# Mutating a minibinder against a DUF2384 domain-containing protein

The target was a DUF2384 domain-containing protein from Pseudomonadota.

Target sequence: MTVSAGVYAYITEQRELLARLERFAGTSEYRFLLAAIEPMAVENPEPWLSEWLIHPAPGLGGLPIDAVALPGGVDRVQQHLLWMTTFVVS

Starting binder sequence: SNMNILDAVFAIDRLEHLREQLRAEGSEEAREMIPVVEEMIEELWELLAELKRENARRRGLAAQ

Backbone model:
Amino acid sequence: MTVSAGVYAYITEQRELLARLERFAGTSEYRFLLAAIEPMAVENPEPWLSEWLIHPAPGLGGLPIDAVALPGGVDRVQQHLLWMTTFVVS
Amino acid sequence: SNMNILDAVFAIDRLEHLREQLRAEGSEEAREMIPVVEEMIEELWELLAELKRENARRRGLAAQ
Repeated sequence: MTVSAGVYAYITEQRELLARLERFAGTSEYRFLLAAIEPMAVENPEPWLSEWLIHPAPGLGGLPIDAVALPGGVDRVQQHLLWMTTFVVS
Repeated sequence: SNMNILDAVFAIDRLEHLREQLRAEGSEEAREMIPVVEEMIEELWELLAELKRENARRRGLAAQ
């Protein structure tokens, strides 16, 4: 039965993403990104940032959680977030 | 509208990713859907721009 093998693969991938998110959430880099979006948040911004980090962001070329692991990646992701949330085109 | 700036950003990302998936699929049905998705993305960018202008006005008023 092939359905259960596919479910296990999906679950494994999600668990790995969540583990990477958990490790990142304990860093000052995470708090740095959180500060960038806090003025735009109606409530606690952490659920939004957590979801955003582990879903594709085509403007970053993939998952933001992967992008932050690259050299200079935290600054690049922060600038992207600031651009998306605050920059006004007249 | 009840959509805020963060919601609009997330929605744009989701639709842009869907467009990538449709392009990769390559079926006639997927190709027919791409213009529809592109229009939705354009509308969301316009909405995002409006939300950002409204936020800037509110922040400017609060600073006075």

All structures and outcomes here were computed, not measured, with each effect judged from a predicted interface.

1. The first variant was D13E/A62I. Binder Asp13 hydrogen-bonded to target Trp52 and lay against Ala57 and Pro58, while binder Ala62 had no steady partner. The pair was predicted to strengthen binding and became the parent sequence. Glu13 kept the bond to target Trp52 and, probably through its extra length, also bonded to His80. Ile62 met target Phe87, so either mutation could have helped.

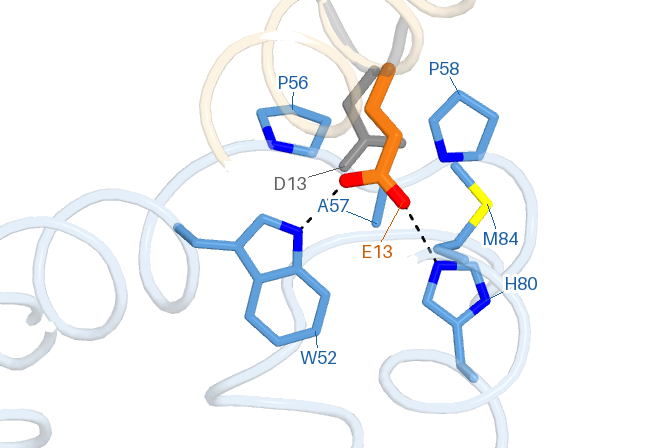
D13E near target Trp52 and His80, with the old side chain gray, the new one orange and target residues blue. Dashes in these pictures mark polar contacts in a single prediction; the text follows the consensus of the predictions, so the two can differ.

2. E16A/L48A shortened binder Glu16, which rested on target Pro58, and binder Leu48, which grazed target Met84. The change was roughly neutral for predicted affinity and was not kept. Ala16 only brushed target Pro58 and Ala48 made no lasting contact, suggesting that neither original side chain contributed much in this parent.

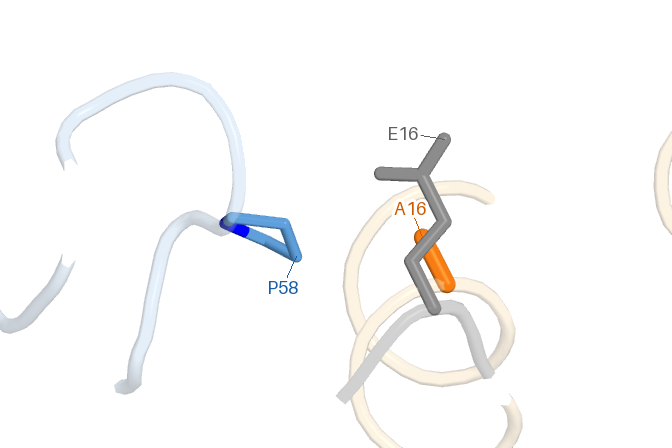
E16A beside target Pro58.

3. In R19Q/K52Q/A63P, only Lys52 had engaged the target, bonding to the backbone of its Trp83, Met84 and Thr86. This variant was expected to bind more tightly and became the parent sequence. Gln52 bonded to the backbone of target Met84, Thr85, Phe87 and Val88, and Phe87 now lay against binder Trp45, Leu48 and Ala49. An amide both donates and accepts hydrogen bonds, which plausibly suited this exposed backbone, although K52Q was not tested alone.

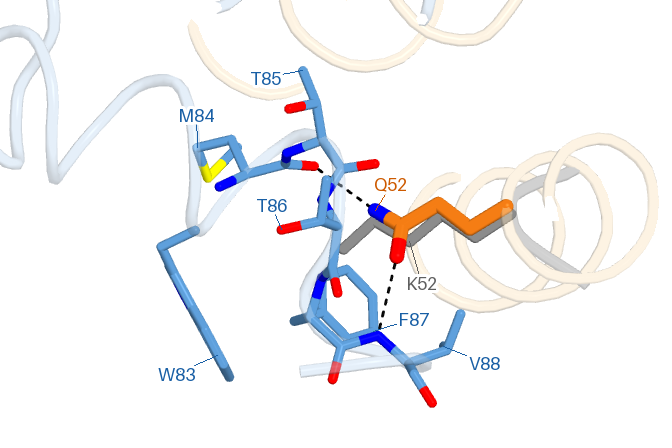
K52Q along target Trp83 to Val88.

4. I5E/H17V/E20W replaced Ile5, which sat on target Met40 and Thr85, and His17 and Glu20, which touched target Pro56 and Pro58 respectively. Predicted binding weakened greatly. Glu5 lost target Thr85, Val17 shifted to target Pro58, and Trp20 found no stable partner. Placing a charge against methionine may have been part of the cost.

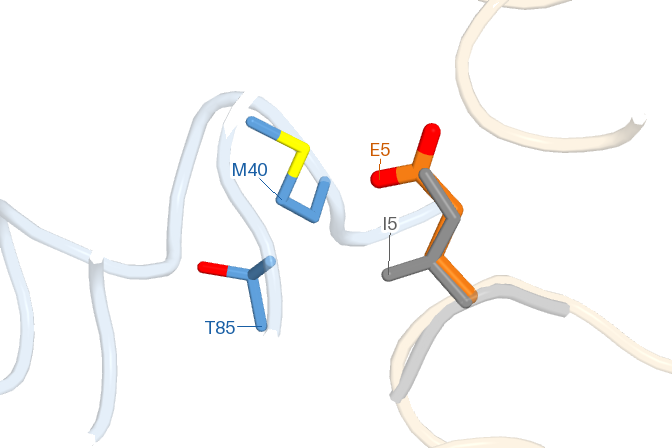
I5E beside target Met40 and Thr85.

5. E13N/Q52K altered Glu13, bonded to target Trp52 and His80, and Gln52, bonded to the target's C-terminal backbone. The change sharply reduced modelled affinity. Asn13 no longer bonded to target His80, Lys52 resumed its earlier bonding pattern, and target Phe87 left binder Trp45, Leu48 and Ala49. Both polar sites had apparently suffered.

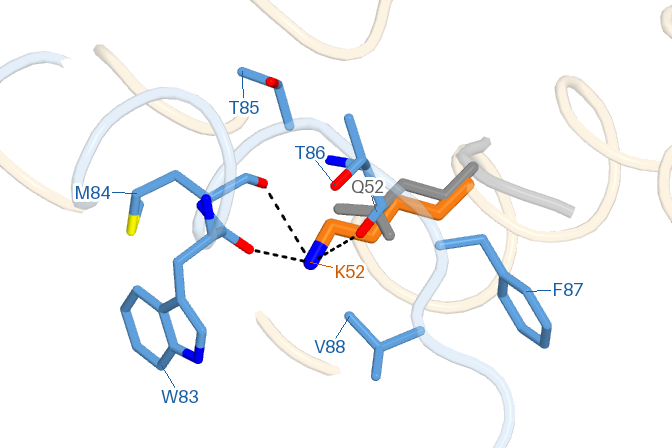
Q52K along target Trp83 to Val88.

6. I5H/Q52V changed Ile5, on target Met40 and Thr85, and the backbone-binding Gln52. The variant was expected to bind far more weakly than the parent sequence. It could not be placed reliably on the target, so its contacts were unknown, but a valine side chain cannot replace glutamine's hydrogen bonds.

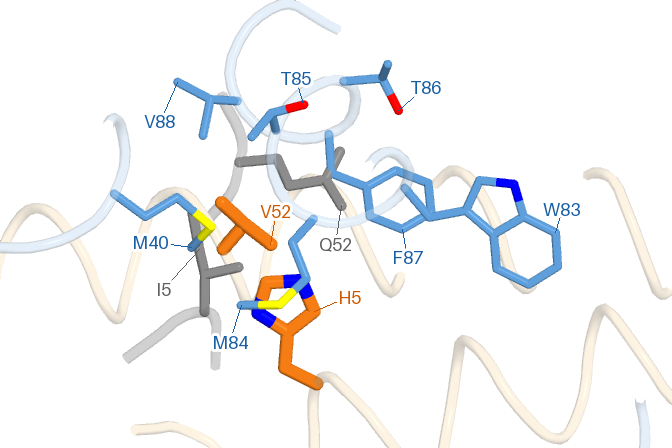
Q52V and I5H with target Met40 and Trp83 to Val88.

7. E13D/Q52K restored the starting residues at the positions bonding to target Trp52 and His80 and to the target's C-terminal backbone. Predicted binding weakened. Asp13 lost target His80, and Lys52 again took up its old backbone partners. The drop was smaller than in variant 5, which differed only in having Asn13, so a negative charge seemed useful here even on a short side chain.

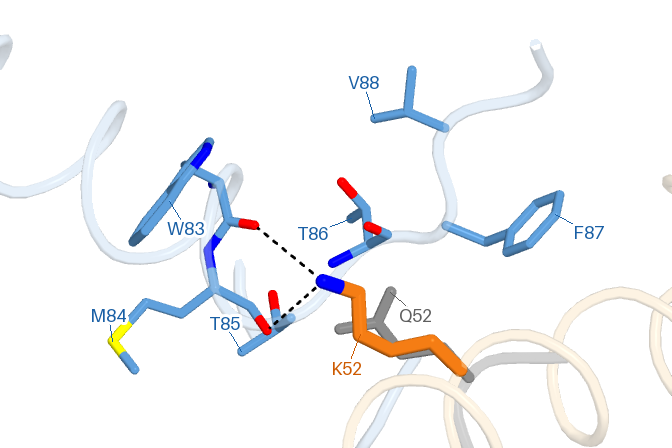
Q52K beside target Trp83, Met84, Thr86 and Phe87.

8. E13L/E20I put hydrocarbon side chains in place of Glu13, the partner of target Trp52 and His80, and Glu20, which lay on target Pro58. Computed affinity fell steeply. Leu13 merely skimmed the surface and Ile20 lost steady contact. A new salt bridge from binder Arg14 to target Glu51 apparently could not make up for the missing hydrogen bonds and packing.

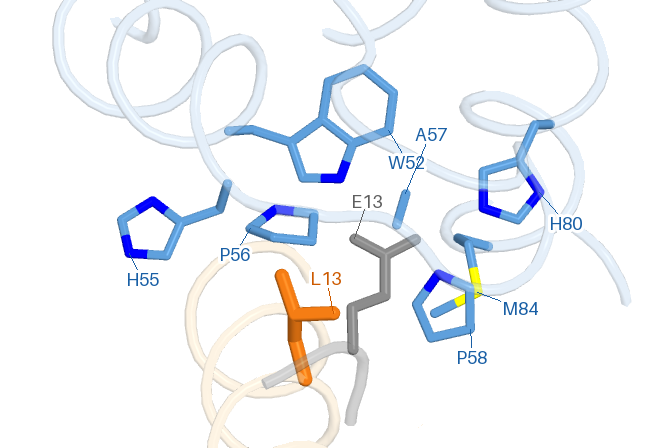
E13L among target Trp52, His55, Pro58 and His80.

9. I5K/E13A/Q52Y replaced Ile5, on target Met40 and Thr85, together with the hydrogen-bonding Glu13 and Gln52. Much weaker binding was expected, and no trustworthy complex emerged. Alanine lacks a polar side chain, tyrosine is much bulkier than glutamine, and lysine brings charge to a largely nonpolar contact, so any of them could have contributed.

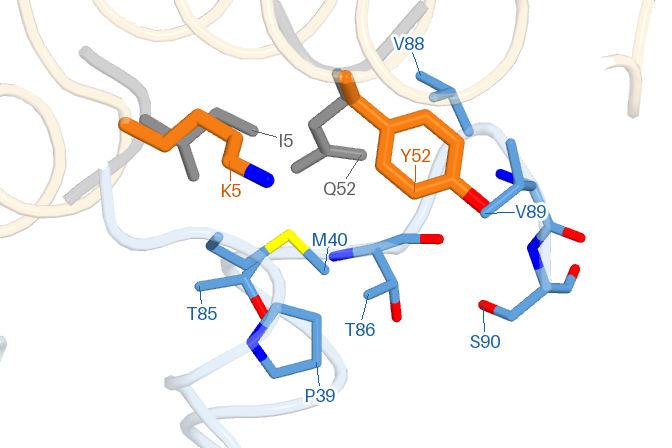
Q52Y and I5K, overlaid on the parent's pose, near target Met40, Thr85 and Val88.

10. V9L/E16M changed Val9, tucked against target Trp48 and Met84, and Glu16, on target Pro58. The pair greatly weakened predicted binding and left the binder's placement uncertain. Since position 16 had accepted alanine, I suspected that leucine was too large for position 9, though the methionine could not be excluded.

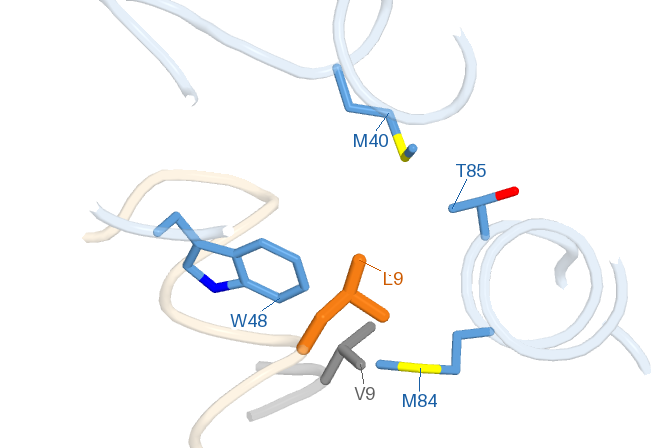
V9L among target Met40, Trp48, Met84 and Thr85.

11. I5V/L6F/E13I involved Ile5 and Glu13 again, plus Leu6, which nestled among target Ile37, Met40, Ala41 and Trp48. Modelled affinity dropped heavily, with no dependable structure to inspect. Phenylalanine may have crowded that hydrophobic site, and Ile13 could not have kept the bonds to target Trp52 and His80.

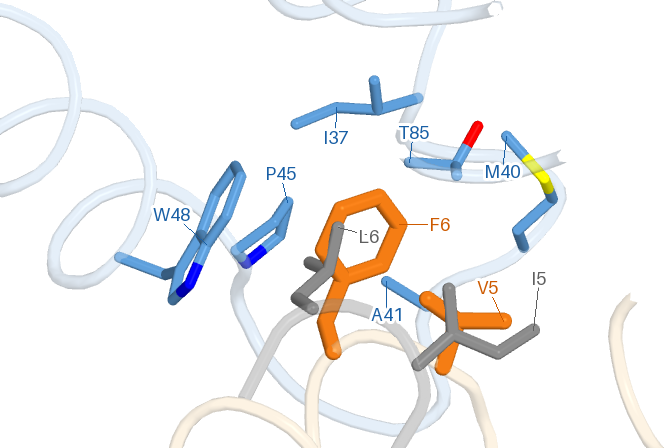
L6F and I5V near target Ile37, Met40, Ala41 and Trp48.

12. D7K/E13I/E16D changed Asp7, which grazed target Trp48, Glu13, bonded to target Trp52 and His80, and Glu16, on target Pro58. The variant was expected to bind far more weakly. Its binding mode was unresolved, but losing the Glu13 carboxylate was a likely cause.

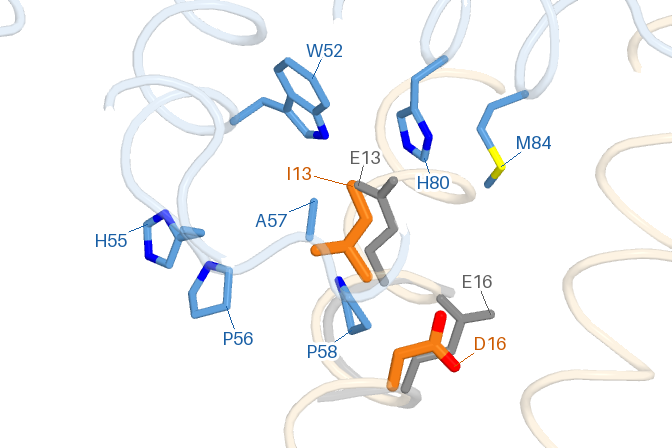
E13I and E16D, overlaid on the parent's pose, near target Trp52, Pro58 and His80.

13. L6I/A49T altered Leu6, among target Ile37, Met40, Ala41 and Trp48, and Ala49, against target Phe87. The mutations were predicted to weaken binding. Thr49 kept its partner, but Ile6 lost target Ile37 and Met40, and binder Val9 came off target Trp48. Branching closer to the backbone probably fitted this site less well, despite the similar hydrophobicity.

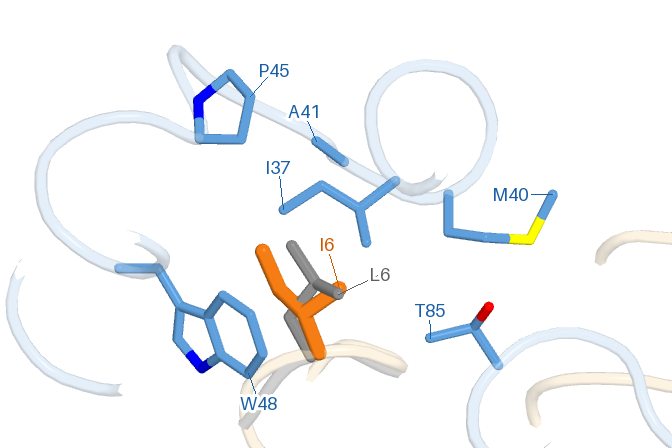
L6I among target Ile37, Met40, Ala41 and Trp48.

14. L6N/E16I/N55H replaced Leu6 in that same site, Glu16 on target Pro58, and Asn55, which lightly touched target Pro39 and Met40. Computed affinity was much reduced, and the complex was too uncertain to read. A polar asparagine would plausibly have been a poor match for leucine's greasy surroundings.

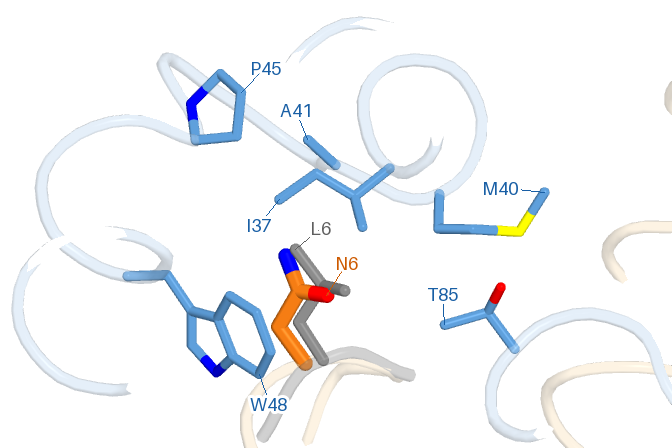
L6N, overlaid on the parent's pose, near target Ile37, Met40, Ala41 and Trp48.

15. N4M/Q52E/R59K changed Asn4, on target Val42, the backbone-binding Gln52, and Arg59, which brushed target Pro39 and Met40. Far weaker binding was expected, and no reliable arrangement was found. Glutamate has glutamine's shape but no amide donor, so it may have been repelled by the target's backbone carbonyls, though the other mutations could also have mattered.

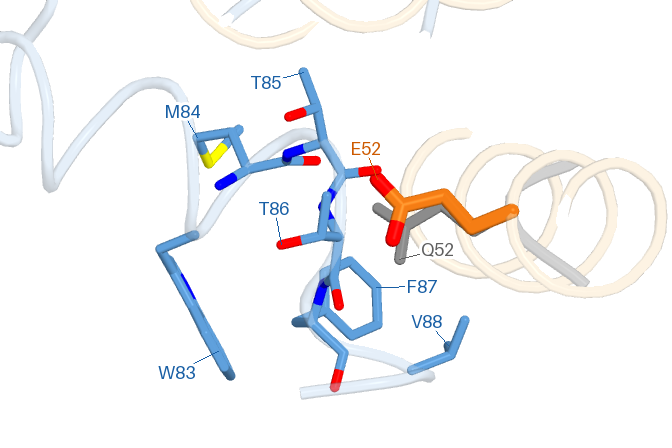
Q52E, overlaid on the parent's pose, along target Trp83 to Val88.

16. I5M/E20I exchanged Ile5, on target Met40 and Thr85, and Glu20, on target Pro58. Predicted binding was essentially unchanged, and the parent sequence stayed. Both new residues kept those partners, suggesting that position 5 could take another nonpolar side chain. The tolerance of Ile20 also pointed to E13L as the main problem in variant 8.

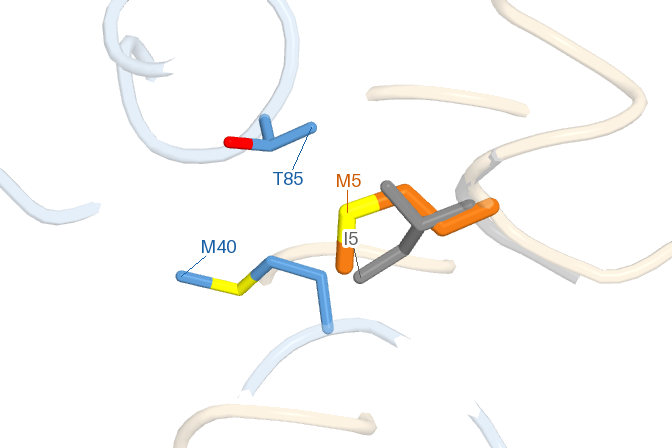
I5M beside target Met40 and Thr85.

17. D7K/I41L changed Asp7, in glancing contact with target Trp48, and Ile41, which had no steady target partner. Modelled affinity rose, and this variant became the parent sequence. Lys7 still only grazed the target and Leu41 stayed clear of it. Binder Asn55 gained a bond to the backbone of target Pro39, Glu13 shifted its packing to target Ala57 and Met84, and Leu6 lost target Met40. These contacts did not clearly explain the gain.

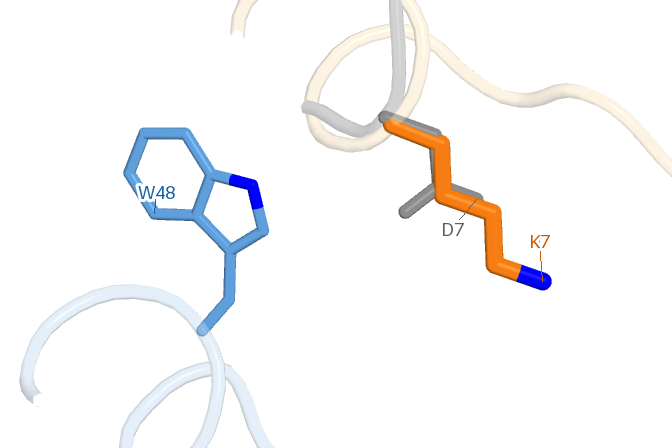
D7K beside target Trp48.

18. N4L/L6F/A49W replaced Asn4 on target Val42, Leu6 on target Ile37, Ala41 and Trp48, and Ala49 on target Phe87. The variant was expected to bind much more weakly than the new parent and could not be positioned with confidence. Aromatic rings at positions 6 and 49 may have overfilled spaces suited to smaller residues.

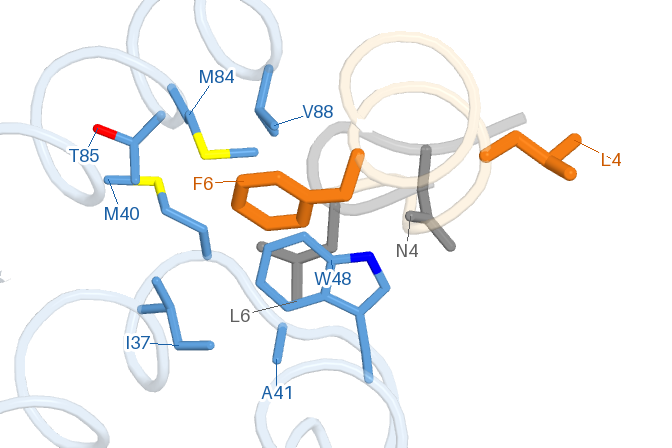
L6F and N4L near target Ile37, Met40, Ala41 and Trp48.

19. E13N/Q52K/L61I changed Glu13, bonded to target Trp52 and His80, Gln52, on the target's C-terminal backbone, and Leu61, which lacked a steady contact. Predicted binding weakened greatly. Asn13 lost target His80, Lys52 lacked the bonds to target Thr85 and Val88, and binder Ile5, Phe10 and Arg14 also gave up contacts. As in variant 5, disturbing both polar sites was the likely cause.

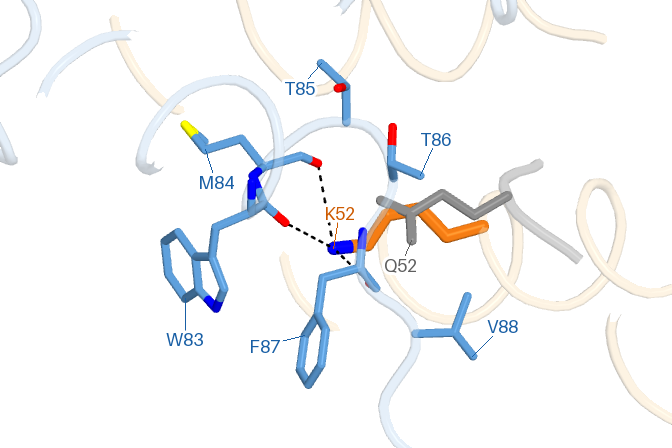
Q52K against target Trp83 to Val88.

The best design was variant 17, which carried D7K/D13E/R19Q/I41L/K52Q/A62I/A63P. Its interface was modelled with confidence, and it was predicted to bind far better than the starting sequence.

Final binder sequence: SNMNILKAVFAIERLEHLQEQLRAEGSEEAREMIPVVEEMLEELWELLAELQRENARRRGLIPQ

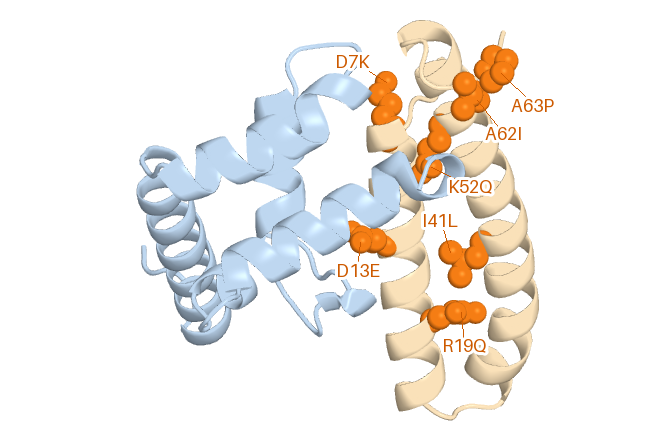
The final complex, with the target pale blue, the binder pale orange and side chains that differ from the start as orange spheres.

The predictions favored glutamate at binder position 13, long enough to bond to target Trp52 and His80, and glutamine at 52, with an amide to pair with the target backbone between Met84 and Val88. On the binder's first helix, they favored closely fitting nonpolar residues: isoleucine or methionine at 5 against target Met40 and Thr85, and Leu6 and Val9 around target Trp48, alongside Phe10, which was never varied. On the second helix, Trp45, Leu48 and the small Ala49 cradled target Phe87. Binder positions 16 and 20, beside target Pro58, appeared more forgiving.

The predictions argued against shortening Glu13 or removing its charge, and against lysine, glutamate, valine or tyrosine at 52. They also disfavored polar residues at 5 or 6, isoleucine at 6, and extra bulk at 6, 9 or 49. Because every variant combined mutations, these preferences for individual positions remain inferences.